# Mutating a nanobody against a DUF4327 protein

The target is a small protein from the cyanobacterium Planktothricoides that contains DUF4327, a domain of unknown function. The sequence used here may represent just one domain of the full protein.

Target sequence: MIQKVAHPMVKFQRQVRSLVESNVIKPSDSLWKIAFLYRDDWSHWKKELEEFDFTMRDPISELLAVETWEEDE

The binder is a 121-residue nanobody, numbered sequentially along its chain rather than by an antibody scheme.

Starting design: QVQLQESGGGLEQPGGSLRLSCATSGVTLRLIAEGWYRQAPGKQRELVATFIVLGFTNYADFVEGRFTISRDNAKNTVYLQMNGLRPEDTAVYYCHAIFYDSRRFSLAHYWGQGTQVTVSS

Folding the sequences together gives this model.
Amino acid sequence: MIQKVAHPMVKFQRQVRSLVESNVIKPSDSLWKIAFLYRDDWSHWKKELEEFDFTMRDPISELLAVETWEEDE
Amino acid sequence: QVQLQESGGGLEQPGGSLRLSCATSGVTLRLIAEGWYRQAPGKQRELVATFIVLGFTNYADFVEGRFTISRDNAKNTVYLQMNGLRPEDTAVYYCHAIFYDSRRFSLAHYWGQGTQVTVSS
Repeated sequence: MIQKVAHPMVKFQRQVRSLVESNVIKPSDSLWKIAFLYRDDWSHWKKELEEFDFTMRDPISELLAVETWEEDE
Repeated sequence: QVQLQESGGGLEQPGGSLRLSCATSGVTLRLIAEGWYRQAPGKQRELVATFIVLGFTNYADFVEGRFTISRDNAKNTVYLQMNGLRPEDTAVYYCHAIFYDSRRFSLAHYWGQGTQVTVSS
């Protein structure tokens, strides 16, 4: 069973999914759209996203498609 | 703690109007969005309208311009003005709010208990 804290991006992905489900953002929107909602905290999530090779122009649907959050070698 | 209280539901005739209100209390977090959902008997809950910070709005296709979501910031109240009511609009309408908790880097979702709207001839 789970013995450790899930990767922070799992939680972030769930948050973004809930915003899509609430029609606050669309899957076709770019990741920049989330920045306006997170304001001061966006620099943190932007850094995390860039570690997984996302750019801010990528569509939200690509973020939502990630099945596992493991860092590359 | 955050609480959402809906009001303004009732019985109306087809073509009539109602204005739903959702007053929010206990707010200590930053608001992201508010919205209205509805659920008719035997159906899944569905999104009606969303009010996003800075004044952006989104509507479900079935609204077809008949409903308007708006917010009074001084009263911490979101409204759904419902015009051109039809029998298929009969449902319990739920207020929904999303706040951001920067201490936890997380979203918090809150729901009201619902207000009944009935449209019948």

The target's site is mostly helical. One stretch runs from Lys11 to Ser22 and leads into a loop bearing Asn23 and Val24, while another spans Phe36 to Trp45. The nanobody approaches with all three of its binding loops, CDR1, CDR2 and CDR3.

All structures and outcomes here are computed predictions, and none comes from an experiment. Each variant is built on, and compared with, the best design so far, called the working design.

## A33G + L107D

Is A33G + L107D expected to raise or lower affinity? It is expected to lower it sharply.

In the working design, the binder's Ala33 in CDR1 grazes target Val24, and its Leu107 in CDR3 rests against target Gln15 and Leu19. The variant cannot be placed reliably on the target. Putting a charged aspartate beside a leucine is plausibly costly, but glycine may also loosen CDR1, and the two effects cannot be separated.

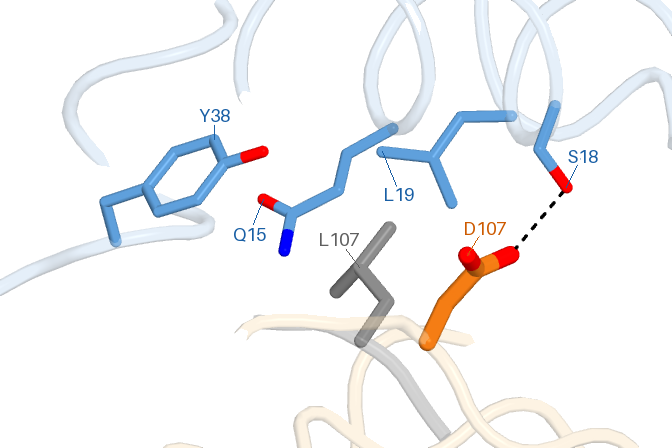
L107D near target Gln15, Ser18, Leu19 and Tyr38, with the old side chain in gray, the new one in orange and target residues in blue. Each close-up shows one of several predicted models, with close polar atoms joined by dashes; the discussion ignores those that don't recur across predictions.

## I32K

Does I32K make this a worse binder than the working design? Yes, it is predicted to bind worse.

The binder's Ile32, in CDR1, makes a hydrophobic contact with target Leu37. With lysine there, no dependable binding arrangement emerges. This mutation comes alone, so the loss is its own, and the likely reason is that a flexible, charged side chain is a poor partner for leucine.

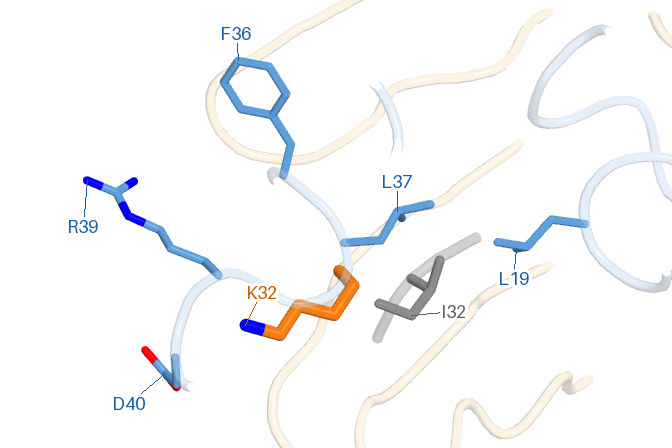
I32K with target Leu19, Phe36, Leu37, Arg39 and Asp40.

## L54T + L107Y

Does L54T + L107Y strengthen the binder's hold on the target? No, predicted binding gets much weaker.

The binder's Leu54, in CDR2, has no consistent contact to lose, whereas its Leu107 sits against target Gln15 and Leu19. The variant's position on the target is uncertain. Tyrosine may be too bulky for the leucine's place, though threonine could also affect the shape of CDR2.

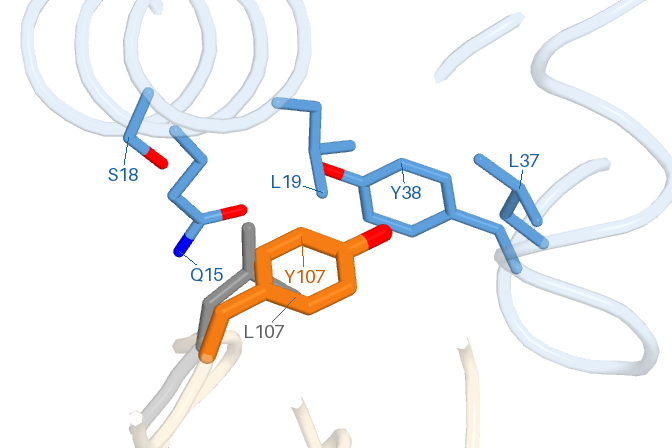
L107Y with target Gln15, Ser18, Leu19, Leu37 and Tyr38.

## Y100F + R104L

How does predicted affinity change with Y100F + R104L? It holds steady, and the working design stays.

Both positions are in CDR3. Phenylalanine keeps Tyr100's ring contacts with target Tyr38 and Asp41 but gives up its hydrogen bond to Asp41. Leu104 preserves Arg104's hydrogen bond to target Lys11, which uses the binder's backbone.

Elsewhere, the binder's Arg30 leaves target Arg39 and gains a salt bridge with Asp41, while the binder's Phe105 loses contact with that aspartate. The tyrosine hydroxyl seems dispensable, although the new salt bridge may be compensating.

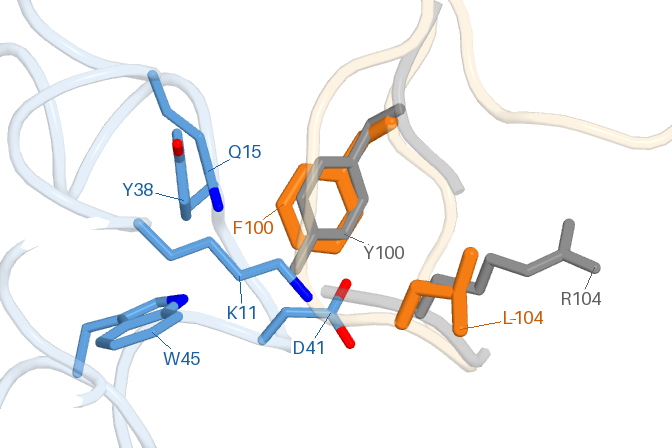
Y100F + R104L with target Lys11, Gln15, Tyr38, Asp41 and Trp45.

## H96Y + L107H

Would a colleague be right to think that H96Y + L107H binds more poorly than the working design? Yes, the prediction agrees.

The binder's His96, at the base of CDR3, only brushes target Ser22. The variant enlarges that residue and puts a polar ring in place of Leu107, and its docking becomes unreliable. Histidine may suit target Leu19 less well than leucine does, but crowding by the new tyrosine is also possible.

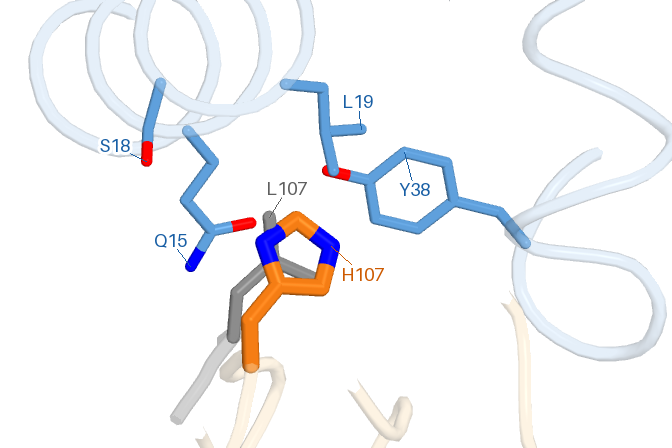
L107H with target Gln15, Ser18, Leu19 and Tyr38.

## R104L

Is R104L by itself expected to enhance or reduce affinity? It is expected to do neither, so it is not kept.

The backbone hydrogen bond from binder position 104 to target Lys11 survives again. A main-chain bond can tolerate very different side chains, which probably explains why losing the positive charge matters so little.

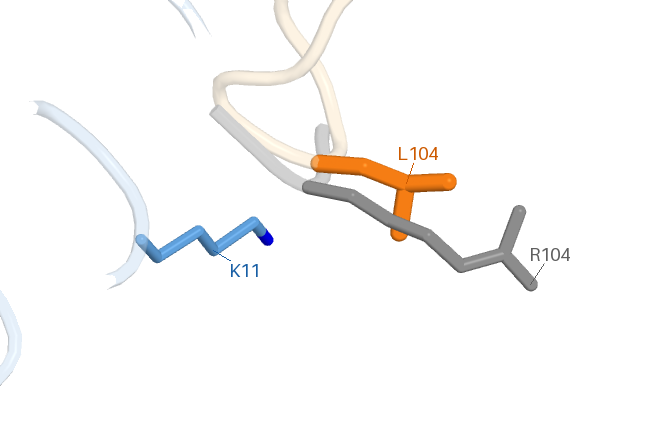
R104L beside target Lys11.

## S102H + L107Y

Is the binder worse off with S102H + L107Y? Yes, it is predicted to bind far worse.

In CDR3, the binder's Ser102 makes only glancing contact with target Asp41. With histidine there and tyrosine replacing Leu107, the complex has no trustworthy geometry. L107Y has now accompanied a large loss with two different partners, which suggests that the ring fits badly beside target Gln15 and Leu19, without clearing either partner.

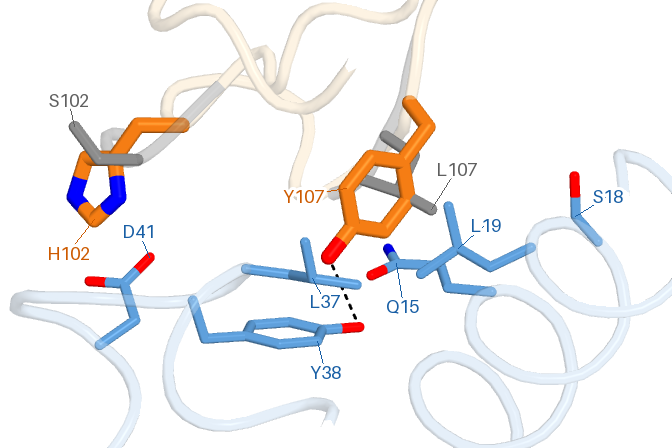
S102H + L107Y with target Gln15, Ser18, Leu19, Leu37, Tyr38 and Asp41.

## I98Q + Y100D

Does I98Q + Y100D tighten the binder's grip? No, the modelled grip weakens greatly.

The binder's Ile98, in CDR3, leans on target Leu19, and its Tyr100 lies against target Tyr38 and Asp41. The variant finds no convincing placement. Glutamine makes a hydrophobic contact polar, while aspartate removes a ring and brings negative charge toward Asp41. Either could account for the loss.

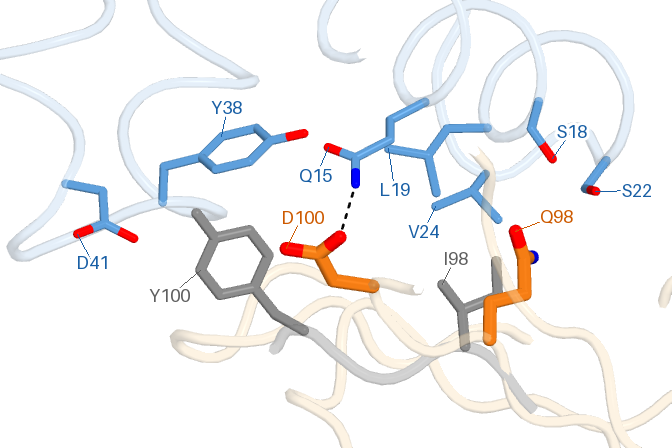
I98Q + Y100D with target Gln15, Ser18, Leu19, Ser22, Val24, Tyr38 and Asp41.

## L54G + F105Y

What happens to predicted affinity with L54G + F105Y? It rises, and this variant becomes the working design.

Neither leucine nor glycine at binder position 54 touches the target consistently. In CDR3, Tyr105 keeps Phe105's backbone hydrogen bond to target Gln15 and its contact with Asp41, but loses those with His44 and Trp45. The contacts do not explain the gain, and neither mutation can claim it alone.

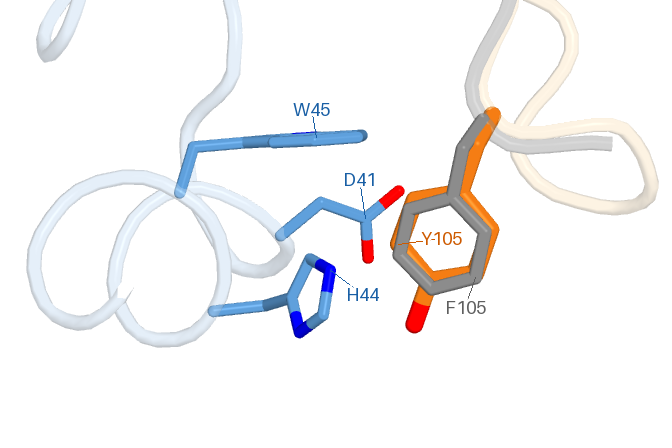
F105Y with target Asp41, His44 and Trp45.

## S102T + Y105L

Is it true that S102T + Y105L binds more poorly than the working design? No, it is predicted to bind more strongly, and both mutations carry forward.

Where the binder's Ser102 skimmed target Asp41, threonine nestles against it and forms a hydrogen bond. Leu105 keeps the backbone bond to target Gln15 and trades contact with Asp41 for His44.

The binder's Arg30 shifts from target Arg39 to Tyr38 and forms a salt bridge with Asp41, exchanging a like-charged contact for an opposite charge. Its Phe56 gains contact with target Phe36, while its Tyr100 loses the hydrogen bond to Asp41. The benefit may come from this whole rearrangement.

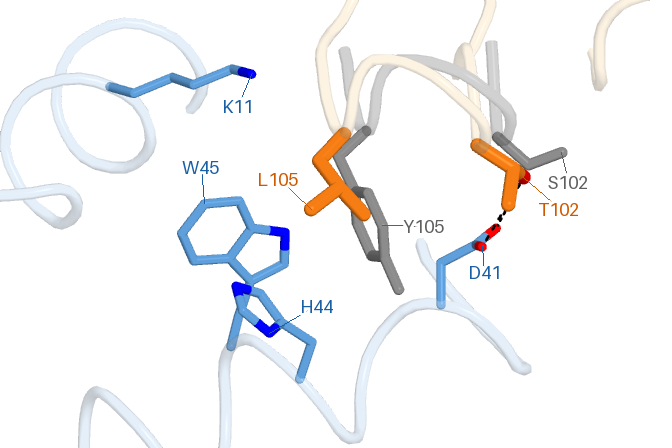
S102T + Y105L with target Lys11, Asp41, His44 and Trp45.

## S106D

Should we expect S106D to enhance or reduce affinity? It is expected to enhance it, and it joins the working design.

The binder's Ser106, in CDR3, hardly reaches target Lys11 and Gln15. Aspartate settles against both, hydrogen bonds to Gln15 and forms a salt bridge with target Arg14. The gain belongs to this one mutation, most likely because a carboxylate complements this positively charged stretch of helix.

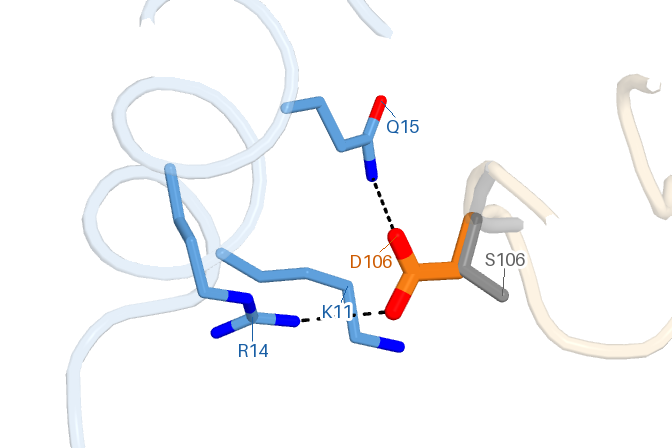
S106D with target Lys11, Arg14 and Gln15.

## R30K + L107G

Does R30K + L107G leave a poorer binder than the working design? Yes, its predicted binding is far poorer.

The binder's Arg30, in CDR1, hydrogen bonds to the backbone of target Leu37 and Tyr38, touches Tyr38 and pairs with Asp41. Its Leu107 now contacts target Tyr38 as well as Gln15 and Leu19. The variant cannot be positioned with confidence. Lysine at least preserves the charge, whereas glycine removes the leucine side chain entirely, making it the likelier cause.

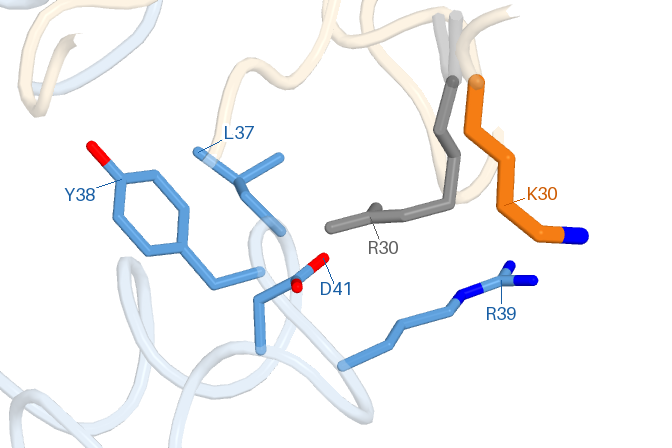
R30K with target Leu37, Tyr38, Arg39 and Asp41, with the variant laid onto the earlier design's pose.

## T50R + D106Y

Does T50R + D106Y strengthen binding? No, it is predicted to weaken it considerably.

The binder's Thr50, in CDR2, hydrogen bonds to the backbone of target Ser22, and a long arginine may not fit there. Tyrosine, meanwhile, cannot reproduce Asp106's salt bridge with target Arg14. No reliable complex emerges to show which matters more.

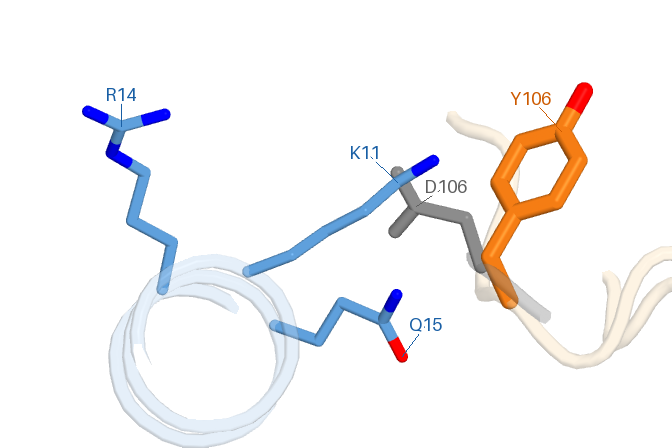
D106Y with target Lys11, Arg14 and Gln15.

## Y100A + L107N

Which way does Y100A + L107N move predicted affinity? It falls steeply.

In the working design, the binder's Tyr100 contacts target Tyr38 and Asp41 and hydrogen bonds to Trp45. Alanine keeps none of this. Asn107 still touches target Gln15 and hydrogen bonds to Tyr38, but loses the leucine's contact with Leu19.

The binder's Arg30 and Arg104 also lose contacts, and new ones from its Ile32, Val53 and Asp101 are evidently not enough. Stripping two large side chains from around target Tyr38 probably costs more than these adjustments recover.

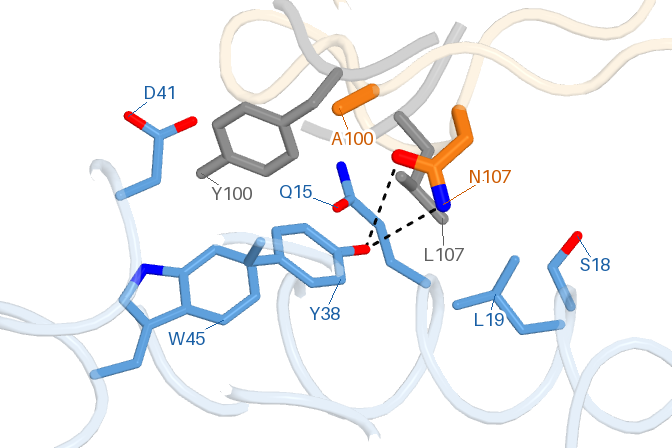
Y100A + L107N with target Gln15, Ser18, Leu19, Tyr38, Asp41 and Trp45.

## R30K + R104Q

Is a colleague who suspects R30K + R104Q of binding more poorly correct? No, predicted binding is comparable, and the working design is unchanged.

The binder's Lys30 retains the salt bridge with target Asp41 and the hydrogen bond to Tyr38's backbone, though it loses the bond to Leu37 and the close fit against Tyr38. Gln104 keeps the backbone bond to target Lys11, and the binder's Val53 picks up target Leu37. Lysine's acceptability here points further toward L107G as the problem in R30K + L107G.

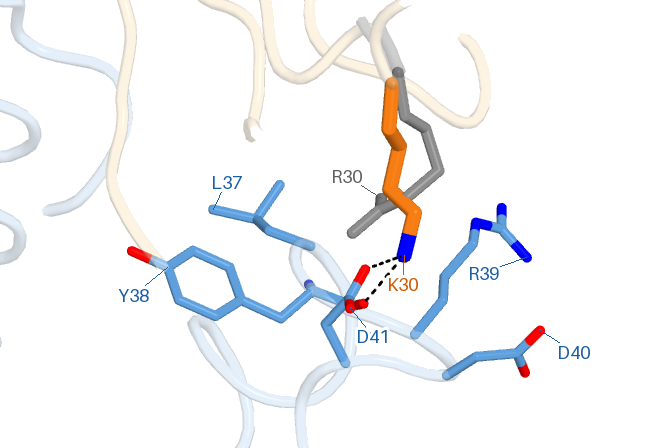
R30K with target Leu37, Tyr38, Arg39, Asp40 and Asp41.

## N58S + T102V

Is N58S + T102V expected to help or hurt affinity? It is expected to do neither, so it is not adopted.

In CDR2, the binder's Asn58 hydrogen bonds to the backbone of target Asn23, and serine still bonds to that residue. Val102 keeps threonine's contact with target Asp41 but cannot hydrogen bond to it.

The binder's Arg30 loses its bond to target Leu37 and touches Arg39, while its Ile32 and Val53 gain contacts with target Tyr38 and Leu37, respectively. Shape may matter more than the hydroxyl at position 102, although these shifts could mask a cost.

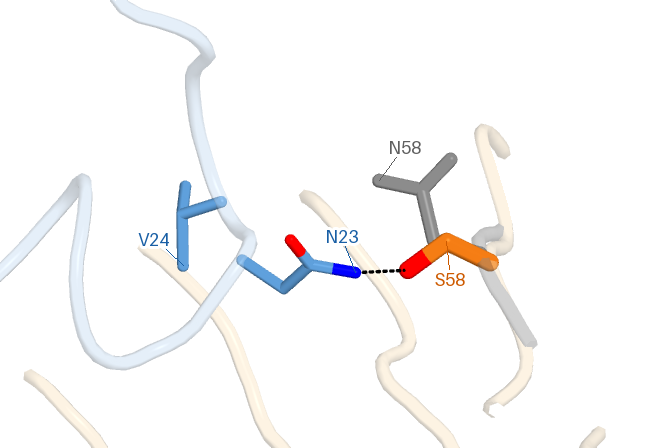
N58S with target Asn23 and Val24.

## The best design

The overall best is the variant that introduced S106D, carrying L54G + S102T + F105L + S106D relative to the start. It is predicted to bind far better than the starting design, and its interface is modelled with confidence.

Final design: QVQLQESGGGLEQPGGSLRLSCATSGVTLRLIAEGWYRQAPGKQRELVATFIVGGFTNYADFVEGRFTISRDNAKNTVYLQMNGLRPEDTAVYYCHAIFYDTRRLDLAHYWGQGTQVTVSS

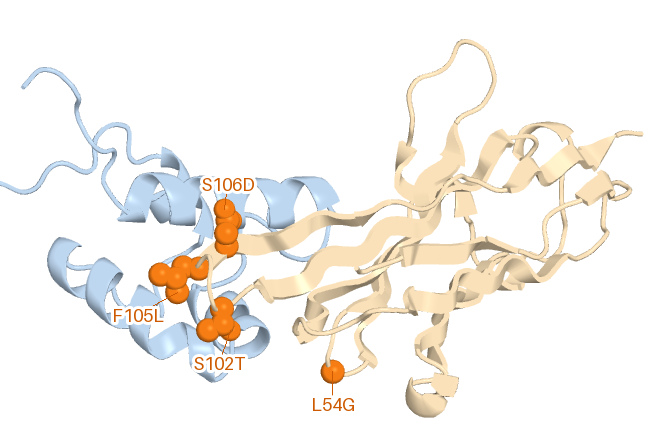
The whole final complex, with the target in pale blue, the binder in pale orange and side chains that differ from the start as orange spheres.

## What this target wants from a binder

The predictions favor hydrophobic side chains facing target Leu19, Leu37 and Tyr38: the binder's Ile32, Ile98 and Leu107, with tyrosine or phenylalanine at position 100. Every variant that replaces Leu107 loses predicted affinity, though each also carries another mutation.

Around that core, they favor complementary charges. The best-supported gain is aspartate at binder position 106, facing target Lys11, Arg14 and Gln15. Arginine or lysine at position 30 pairs with target Asp41, and a compact threonine or valine at 102 fits against the same residue. Short polar side chains at binder positions 50 and 58 hydrogen bond to target Ser22 and Asn23. Positions 104 and 105 bond through their backbones and accept varied side chains.

The predictions argue against lysine at binder position 32. Less directly, since these changes come in pairs, they discourage polar or tiny side chains in the hydrophobic core, a ring at 107, and bulky replacements at 50 and 106.